The surface covered by the nanobody was a helix near the target's N terminus, together with the surrounding loops, mixing exposed hydrophobic side chains with charged ones. The target was a bacterial MqsR family toxin from a type II toxin-antitoxin system. Every structure and binding effect here was predicted, and none was measured.

The target sequence: MEKRKPHYGLDALKMLLLHESTRIVTRSGRLGAAMLGYFDDEAMVSRVIRLVPREFYKSMTTYGNSRIWQDVYRTKDGNVGIYVKLQKSLDGKGVIISFKPLDEEVV

The starting nanobody: QVQLQESGGGLVQAGGSLRLSCAASGNSFRRYIFGWYRQAPGKERELVASISRKGKGAYADSVKGRFTISRDNAKNTVYLQMNSLKPEDTAVYYCAALLYDYDDDDYDYDDAYLYWGQGTQVTVSS

Folding the sequences together gives this model.
Amino acid sequence: MEKRKPHYGLDALKMLLLHESTRIVTRSGRLGAAMLGYFDDEAMVSRVIRLVPREFYKSMTTYGNSRIWQDVYRTKDGNVGIYVKLQKSLDGKGVIISFKPLDEEVV
Amino acid sequence: QVQLQESGGGLVQAGGSLRLSCAASGNSFRRYIFGWYRQAPGKERELVASISRKGKGAYADSVKGRFTISRDNAKNTVYLQMNSLKPEDTAVYYCAALLYDYDDDDYDYDDAYLYWGQGTQVTVSS
Repeated sequence: MEKRKPHYGLDALKMLLLHESTRIVTRSGRLGAAMLGYFDDEAMVSRVIRLVPREFYKSMTTYGNSRIWQDVYRTKDGNVGIYVKLQKSLDGKGVIISFKPLDEEVV
Repeated sequence: QVQLQESGGGLVQAGGSLRLSCAASGNSFRRYIFGWYRQAPGKERELVASISRKGKGAYADSVKGRFTISRDNAKNTVYLQMNSLKPEDTAVYYCAALLYDYDDDDYDYDDAYLYWGQGTQVTVSS
């Protein structure tokens, strides 16, 4: 399912992600980030906490669980587009699910 | 529900120091994560520091080594010690509180558990 409204408050996600004890970075997120030159979790988080509400793209549920929403942001580092997917975990941590090059050119 | 009141802002010369305070009223201070945000005119609001419930601080790159966040659970107060201030630190500084209680509310959208103070102005002159 998809919706055009954030499921999570962006400022709340940022507060969770800034502190190591309340964040999770997935292996998929780290692999994508490395392609963009972000080589550790702190570098990824430093970029994510600079996201702004206007960069929100969509919220979507996972294929296997329609109760878990994931918020997608589209941003950039210079001319390089970045796809960022965020959620909260069931125990309340901020999660970077995806951090990778955009597949398509920005229109 | 928590209410937040910032204080300690003002005018300071570059290289100087200020300490901001955020007094929290209401129940359950110890259950909150706190953060400091700032917003300069014409710029997006940015998170500069946060502190865990156990008192461990974390910082944005732009303030690491210069700013220290702390909390005093006995006084229900959060502090931001700002040293080596630069003109670029000029902004309104906001205290924020996030209730870190996930019993069954992991799908909240509207930031229902995130509370804001009214802000305090910090001006750093060159």

Numbering ran sequentially along each chain, without an antibody scheme. The nanobody's framework supplied much of the interface: Tyr37, Arg45 and Trp116 gathered around the target's Asp11, Leu47 lay against the helix, and Glu44 and Asp61 reached the target's Arg54 and Ser46. CDR2 sat near the target's His19, while the long CDR3 spread over the helix and neighbouring loops. Each step mutated the template, meaning the best nanobody so far.

The first step changed leucine 98 to alanine and tyrosine 107 to arginine, and the predicted outcome was a loss of binding. In CDR3, Leu98 had covered the target's Ala12, Met15 and Leu16, while Tyr107 had met its His7 and Arg67. The variant had no reliable placement. Lost hydrophobic bulk or repulsion between arginines could have been responsible.

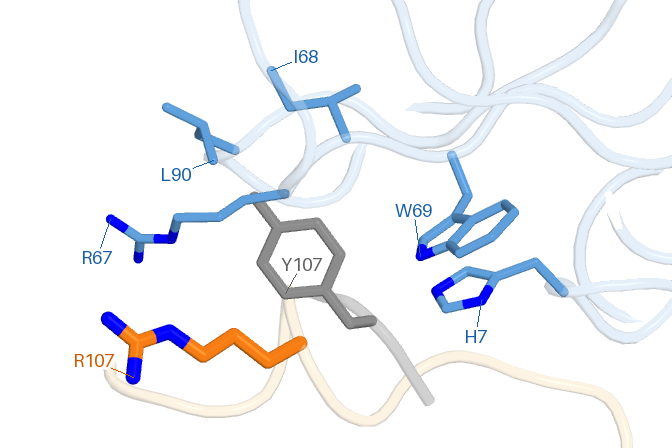
Tyrosine 107 (old, gray) to arginine (new, orange), overlaid on the earlier pose near target His7 and Arg67 (blue). Throughout, dashed lines are the polar contacts of just the one model drawn; the text counts only contacts that most of the models share.

With phenylalanine 34 to threonine and aspartate 110 to tyrosine, the nanobody was predicted to bind less avidly than the template. Phe34 in CDR1 had only grazed the target's Met15, and Asp110 in CDR3 had no consistent partner. Those contacts did not explain why the pose became uncertain.

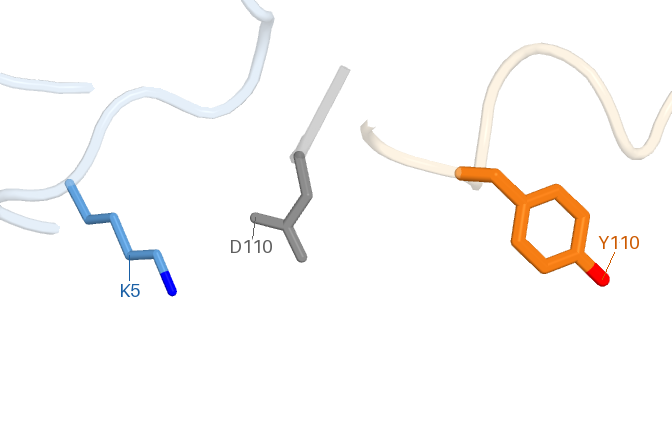
Aspartate 110 to tyrosine, overlaid on the earlier pose near target Lys5.

For alanine 58 to serine with tyrosine 107 to histidine, predicted affinity was lower. Ala58 in CDR2 had rested on the target's Leu18 and His19, where a hydroxyl may have been unwelcome. Histidine might also have fallen short of the target's Arg67 backbone, which Tyr107 had hydrogen-bonded. No dependable complex emerged to check either idea.

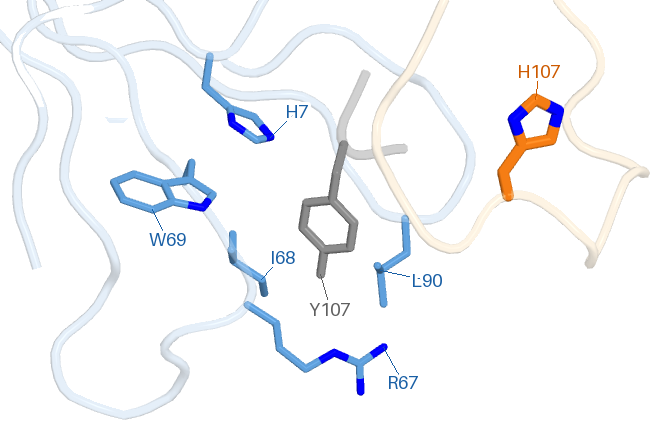
Tyrosine 107 to histidine, overlaid on the earlier pose near target His7 and Arg67.

Mutating leucine 98 to lysine and aspartate 108 to leucine brought a computed loss of binding. Asp108 had merely brushed the target's His7, whereas Leu98 had faced the helix's hydrophobic side. Burying a charge there would plausibly be costly, though the variant's contacts could not be established.

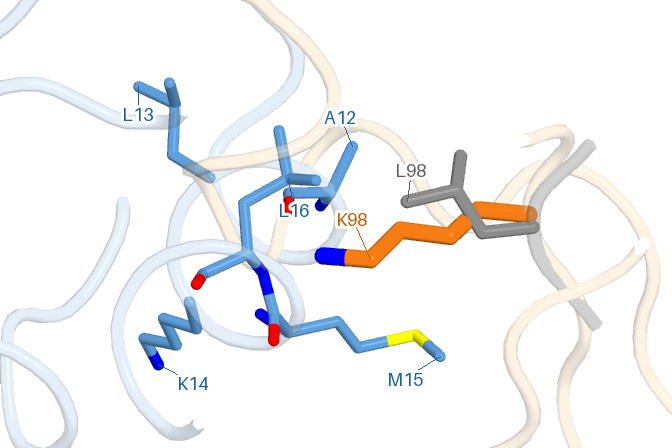
Leucine 98 to lysine, overlaid on the earlier pose near target Ala12, Met15 and Leu16.

The variant with lysine 56 to arginine and leucine 114 to isoleucine was expected to bind less tightly. Lys56 had skimmed the target's His19, and Leu114 had leaned on its Asp11. Both mutations were conservative, and the old contacts offered no clear reason why the binding mode became unresolved.

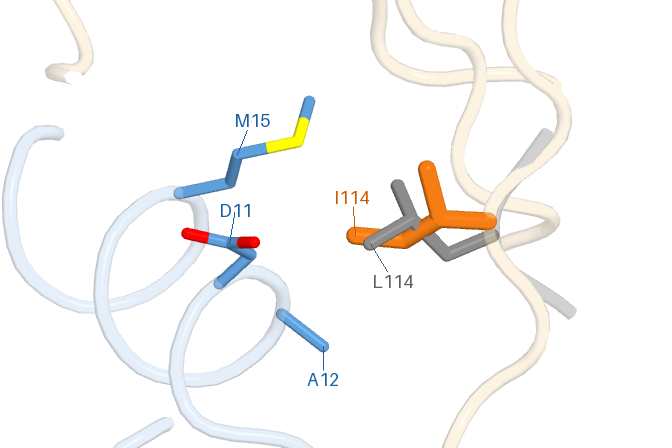
Leucine 114 to isoleucine beside target Asp11, Ala12 and Met15.

After tyrosine 102 to arginine and tyrosine 109 to phenylalanine, modelled affinity was lower. Tyr102 had lain against the target's Asp91, and Tyr109 against its Pro6 and His7. Arginine beside aspartate might have looked attractive, but there was no trustworthy pose to support a salt bridge.

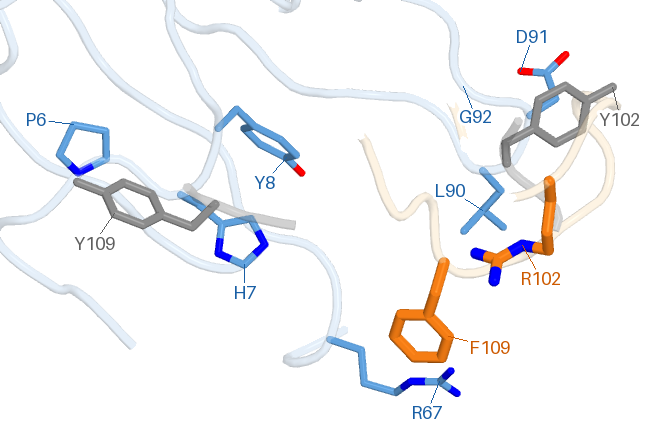
Tyrosine 109 to phenylalanine and tyrosine 102 to arginine, overlaid on the earlier pose near target Pro6, His7 and Asp91.

The predicted result of serine 52 to proline and glycine 57 to alanine was weaker binding. Both CDR2 residues had made only glancing contact with the target's His19, and the variant could not be placed with confidence. Both mutations restricted backbone freedom, so they may have distorted the loop.

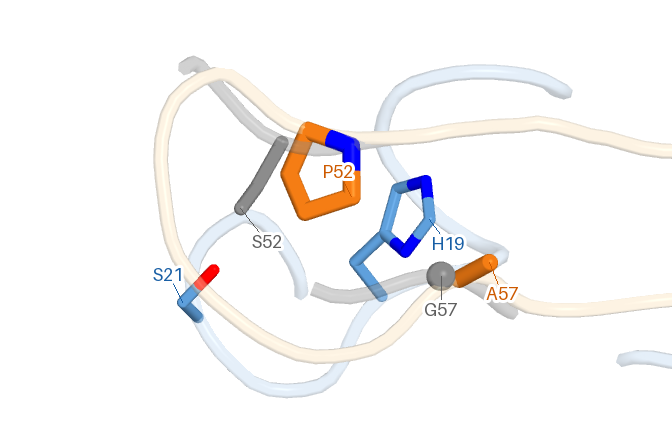
Serine 52 to proline and glycine 57 to alanine near target His19 and Ser21.

Changing isoleucine 33 to phenylalanine and leucine 114 to histidine gave a nanobody expected to bind less avidly. Ile33 in CDR1 had lightly touched the target's Met15, Leu16 and Thr22, and Leu114 had sat against its Asp11. Rigid rings may have fitted poorly, but the pose was too uncertain to tell.

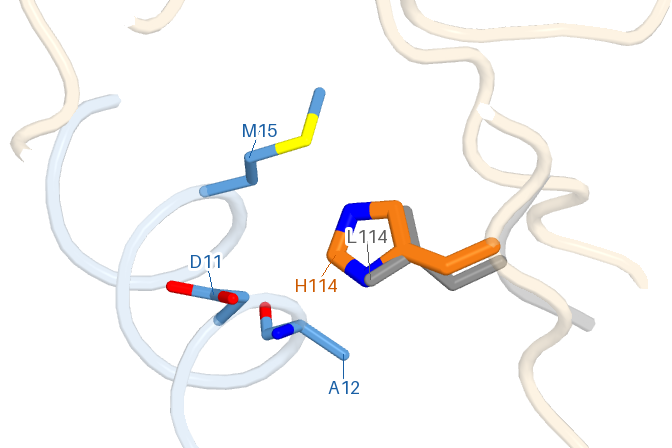
Leucine 114 to histidine beside target Asp11, Ala12 and Met15.

For serine 52 to glycine with tyrosine 102 to phenylalanine, predicted affinity was similar. Gly52 grazed the target's His19 as serine had, while Phe102 lost steady contact with its Asp91, suggesting that this contact mattered little. The starting design remained the template.

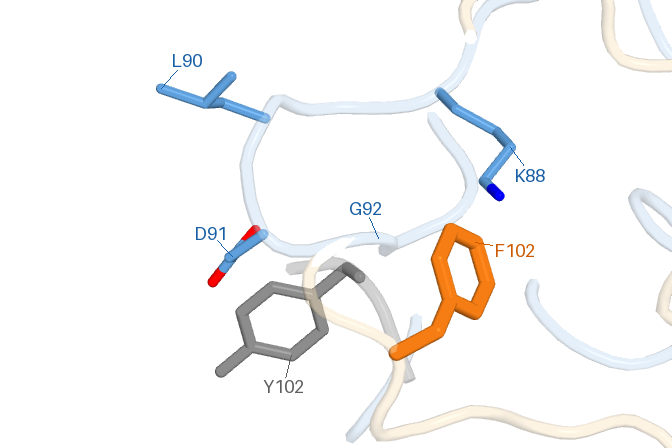
Tyrosine 102 to phenylalanine near target Leu90, Asp91 and Gly92.

The outcome of serine 52 to aspartate and tyrosine 109 to aspartate was a large predicted gain in binding. Asp52 now pressed against the target's His19 and hydrogen-bonded to its Ser21, a natural partner for a carboxylate. Asp109 gave up the tyrosine's contacts with the target's Pro6 and His7, while the binder's Tyr107 picked up target Leu90. A better anchored CDR2, a resettled CDR3 or both could have accounted for the gain. This variant became the template.

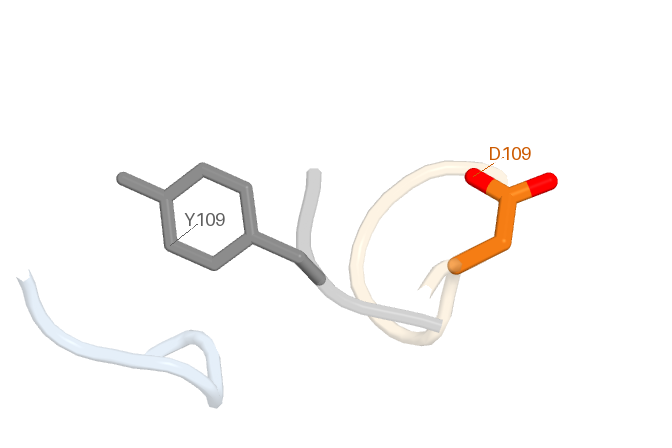
Tyrosine 109 to aspartate, with the old binder overlaid on the new pose and no target residue close enough to draw.

With aspartate 52 to glycine and lysine 56 to arginine, binding was expected to be far weaker than the new template's. Glycine removed the side chain that had engaged the target's His19 and Ser21, and no convincing pose remained. Lys56 had only brushed the target's His19 and Glu20, so Asp52 seemed the likelier loss, although Arg56 had now appeared in two poorer variants.

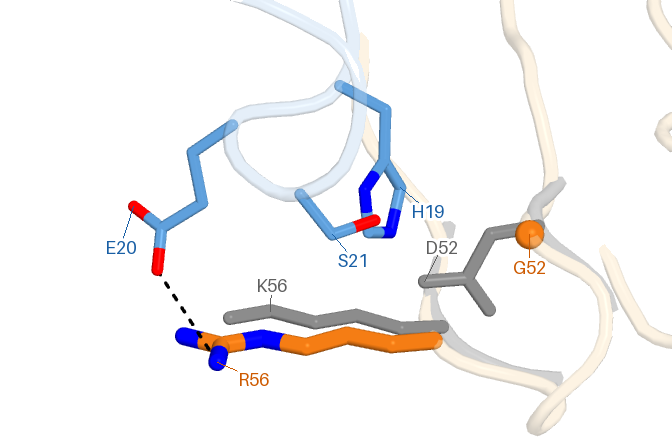
Lysine 56 to arginine and aspartate 52 to glycine near target His19, Glu20 and Ser21.

Serine 50 to aspartate with tyrosine 107 to glycine left computed affinity about the same. Ser50 in CDR2 had hydrogen-bonded to the target's His19, whereas Asp50 lay against its Leu18. Gly107 lost the backbone hydrogen bond to the target's His7 and the packing against its Leu90. Neither original side chain appeared essential, and the template was kept.

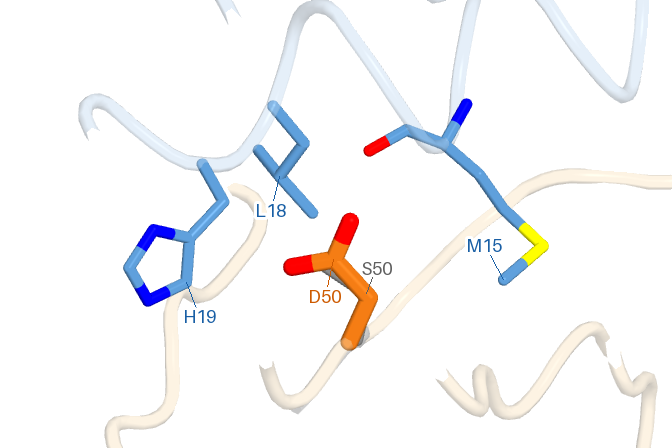
Serine 50 to aspartate beside target Met15, Leu18 and His19.

Mutating alanine 112 to leucine and tyrosine 113 to valine produced a predicted gain in binding. Neither CDR3 position had held a steady contact before, and Val113 still had none. Leu112, however, reached the target's Tyr8, Ala12, Leu13, Leu16 and Lys88, a largely hydrophobic patch well suited to a longer aliphatic side chain. Filling it was the likeliest explanation, though the mutations were not separated. Around the target's His19, the binder's Lys56 gained packing and Ser50 lost a hydrogen bond. Both mutations were carried into the template.

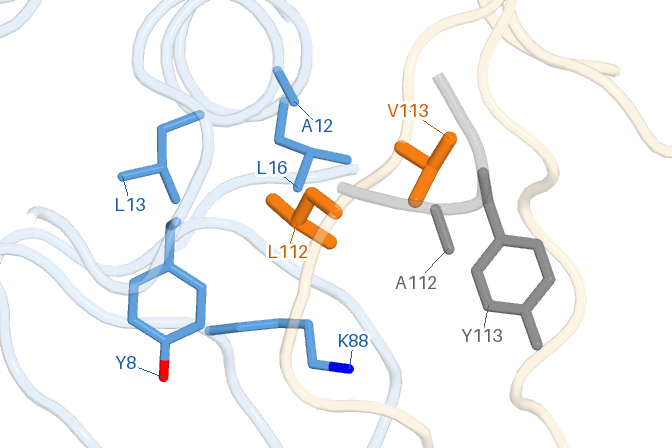
Alanine 112 to leucine and tyrosine 113 to valine, with the old binder overlaid on the new pose, near target Tyr8, Leu13 and Leu16.

The variant with tyrosine 100 to glutamate and aspartate 108 to glutamine was predicted to bind less avidly than that template. Tyr100 had spanned the target's Leu16, Thr22 and Gly92, of which glutamate kept only Thr22. Gln108 lost just a faint contact with the target's Lys88. A charged side chain was probably a poor cover for the target's Leu16.

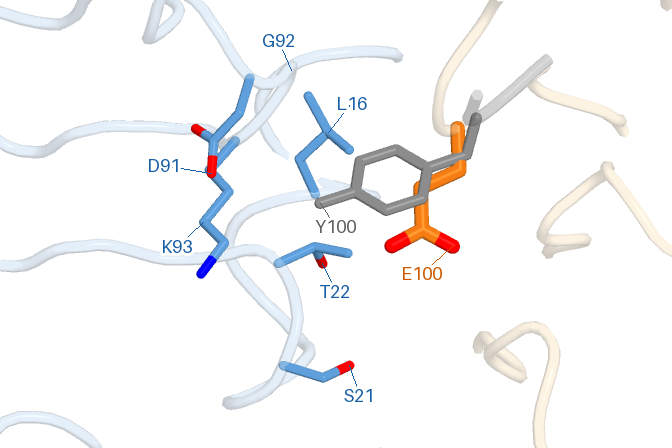
Tyrosine 100 to glutamate near target Leu16, Thr22 and Gly92.

For tyrosine 100 to isoleucine with tyrosine 107 to serine, modelled affinity was similar, and the template stood. Ile100 still covered the target's Leu16 and Gly92, suggesting that hydrophobic bulk mattered more than aromaticity. Ser107 let go of the target's Arg67, but new backbone hydrogen bonds, from Asp108 and Asp111 to target Lys3 and His7 respectively, may have compensated.

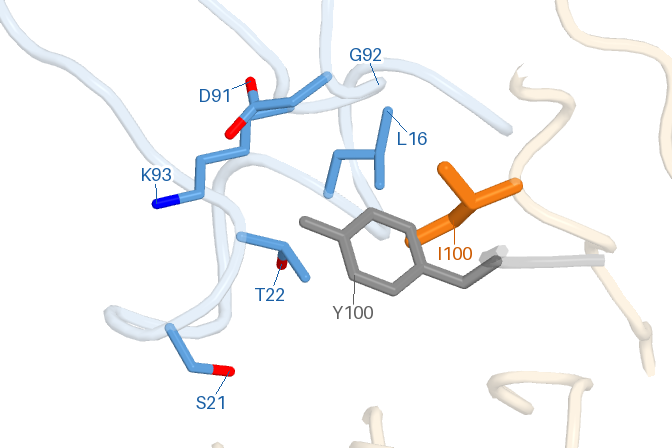
Tyrosine 100 to isoleucine near target Leu16, Thr22 and Gly92.

Aspartate 105 to serine and leucine 114 to glutamine made no real change to predicted binding, and neither was kept. Ser105 gained only a light touch on the target's Lys88. Gln114 retained the leucine's contacts with the target's Asp11 and Ala12, and traded packing against its Met15 for a hydrogen bond to the Ala12 backbone, apparently an even exchange.

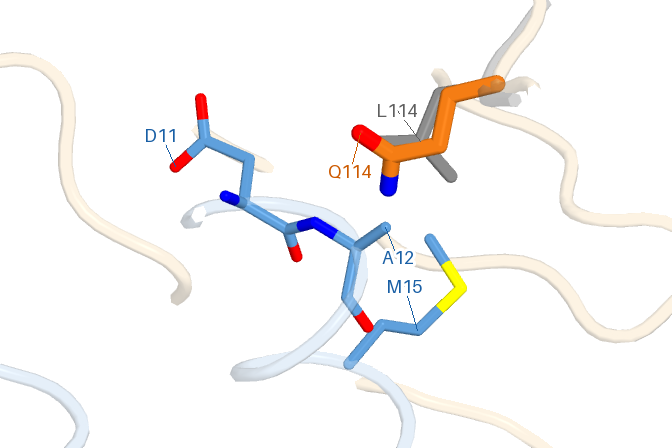
Leucine 114 to glutamine beside target Asp11, Ala12 and Met15.

With tyrosine 102 to leucine and aspartate 110 to glutamate, the nanobody was expected to bind about as well as the template, which was retained. Leu102 drew back from the target's Asp91, and Glu110 shed the aspartate's marginal contacts. The binder's Lys56 formed a salt bridge with the target's Glu20, perhaps offsetting those small losses.

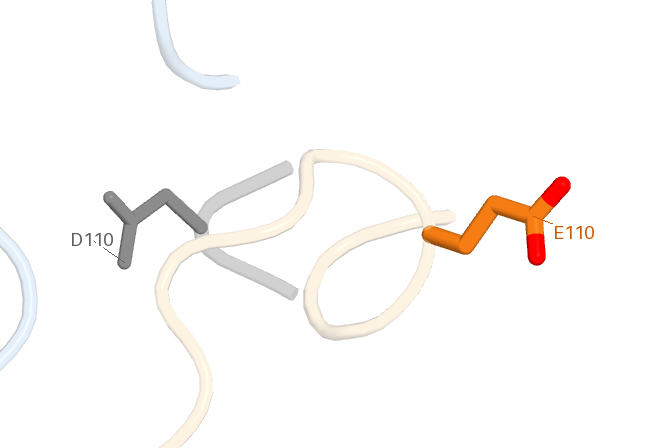
Aspartate 110 to glutamate, with the old binder overlaid on the new pose and no target residue close enough to draw.

After isoleucine 33 to threonine and aspartate 109 to serine, predicted affinity was far lower. Thr33 met the target's Met15 as isoleucine had, and position 109 had no steady partner before or after. The target's His19 exchanged its contacts with the binder's Lys56 for hydrogen bonds to Ser50. These modest shifts did not explain so large a drop.

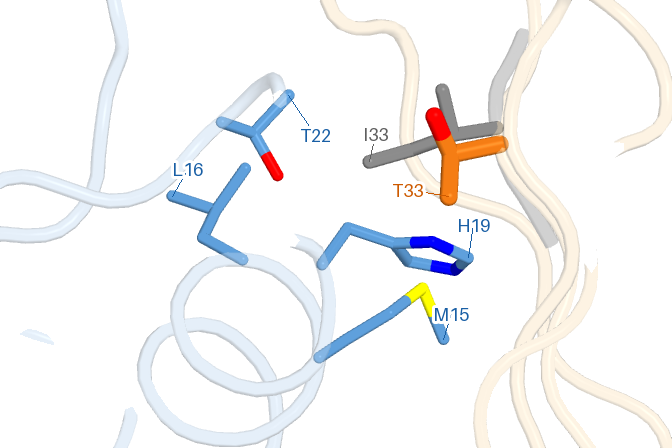
Isoleucine 33 to threonine near target Met15, Leu16, His19 and Thr22.

The computed outcome of aspartate 109 to tyrosine and leucine 112 to alanine, both reversions, was a loss of binding. Tyr109 regained the target's His7, but Ala112 left the hydrophobic patch empty and scarcely reached the target's Lys88. The binder's Lys56 again released the target's His19. The result fitted a useful role for Leu112, Asp109 or both.

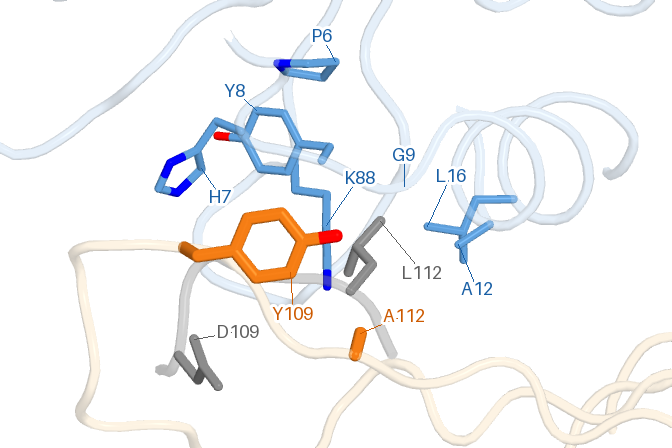
Leucine 112 to alanine and aspartate 109 to tyrosine near target His7, Tyr8, Leu16 and Lys88.

The best design therefore carried serine 52 to aspartate, tyrosine 109 to aspartate, alanine 112 to leucine and tyrosine 113 to valine. Its interface was confidently modelled, and it was predicted to bind far better than the starting nanobody.

Its sequence: QVQLQESGGGLVQAGGSLRLSCAASGNSFRRYIFGWYRQAPGKERELVASIDRKGKGAYADSVKGRFTISRDNAKNTVYLQMNSLKPEDTAVYYCAALLYDYDDDDYDDDDLVLYWGQGTQVTVSS

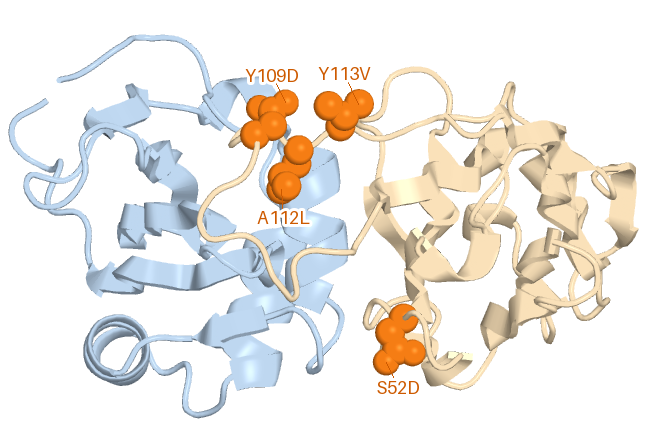
The final complex, with the target pale blue, the binder pale orange and the side chains that differ from the start as orange spheres.

Taken together, the predictions favored hydrophobic cover over the target's helix and polar partners around its edges. On the binder, that meant leucines at 98 and 112, tyrosine or isoleucine at 100, and aspartate at 52 facing the target's His19 and Ser21. Aspartate at 109 also went with better predicted binding, for reasons the contacts did not reveal. The framework residues around the target's Asp11, Ser46 and Arg54 kept those contacts in the best design but were never varied. Binder positions 102, 107 and 114 tolerated some substitutions, depending on the template and the accompanying mutation.

The predictions argued against shrinking or charging Leu98, putting glutamate at 100, cutting back Asp52 or Leu112, and replacing Ile33 or Asp109. Because every step paired two mutations, each of these preferences remained an inference.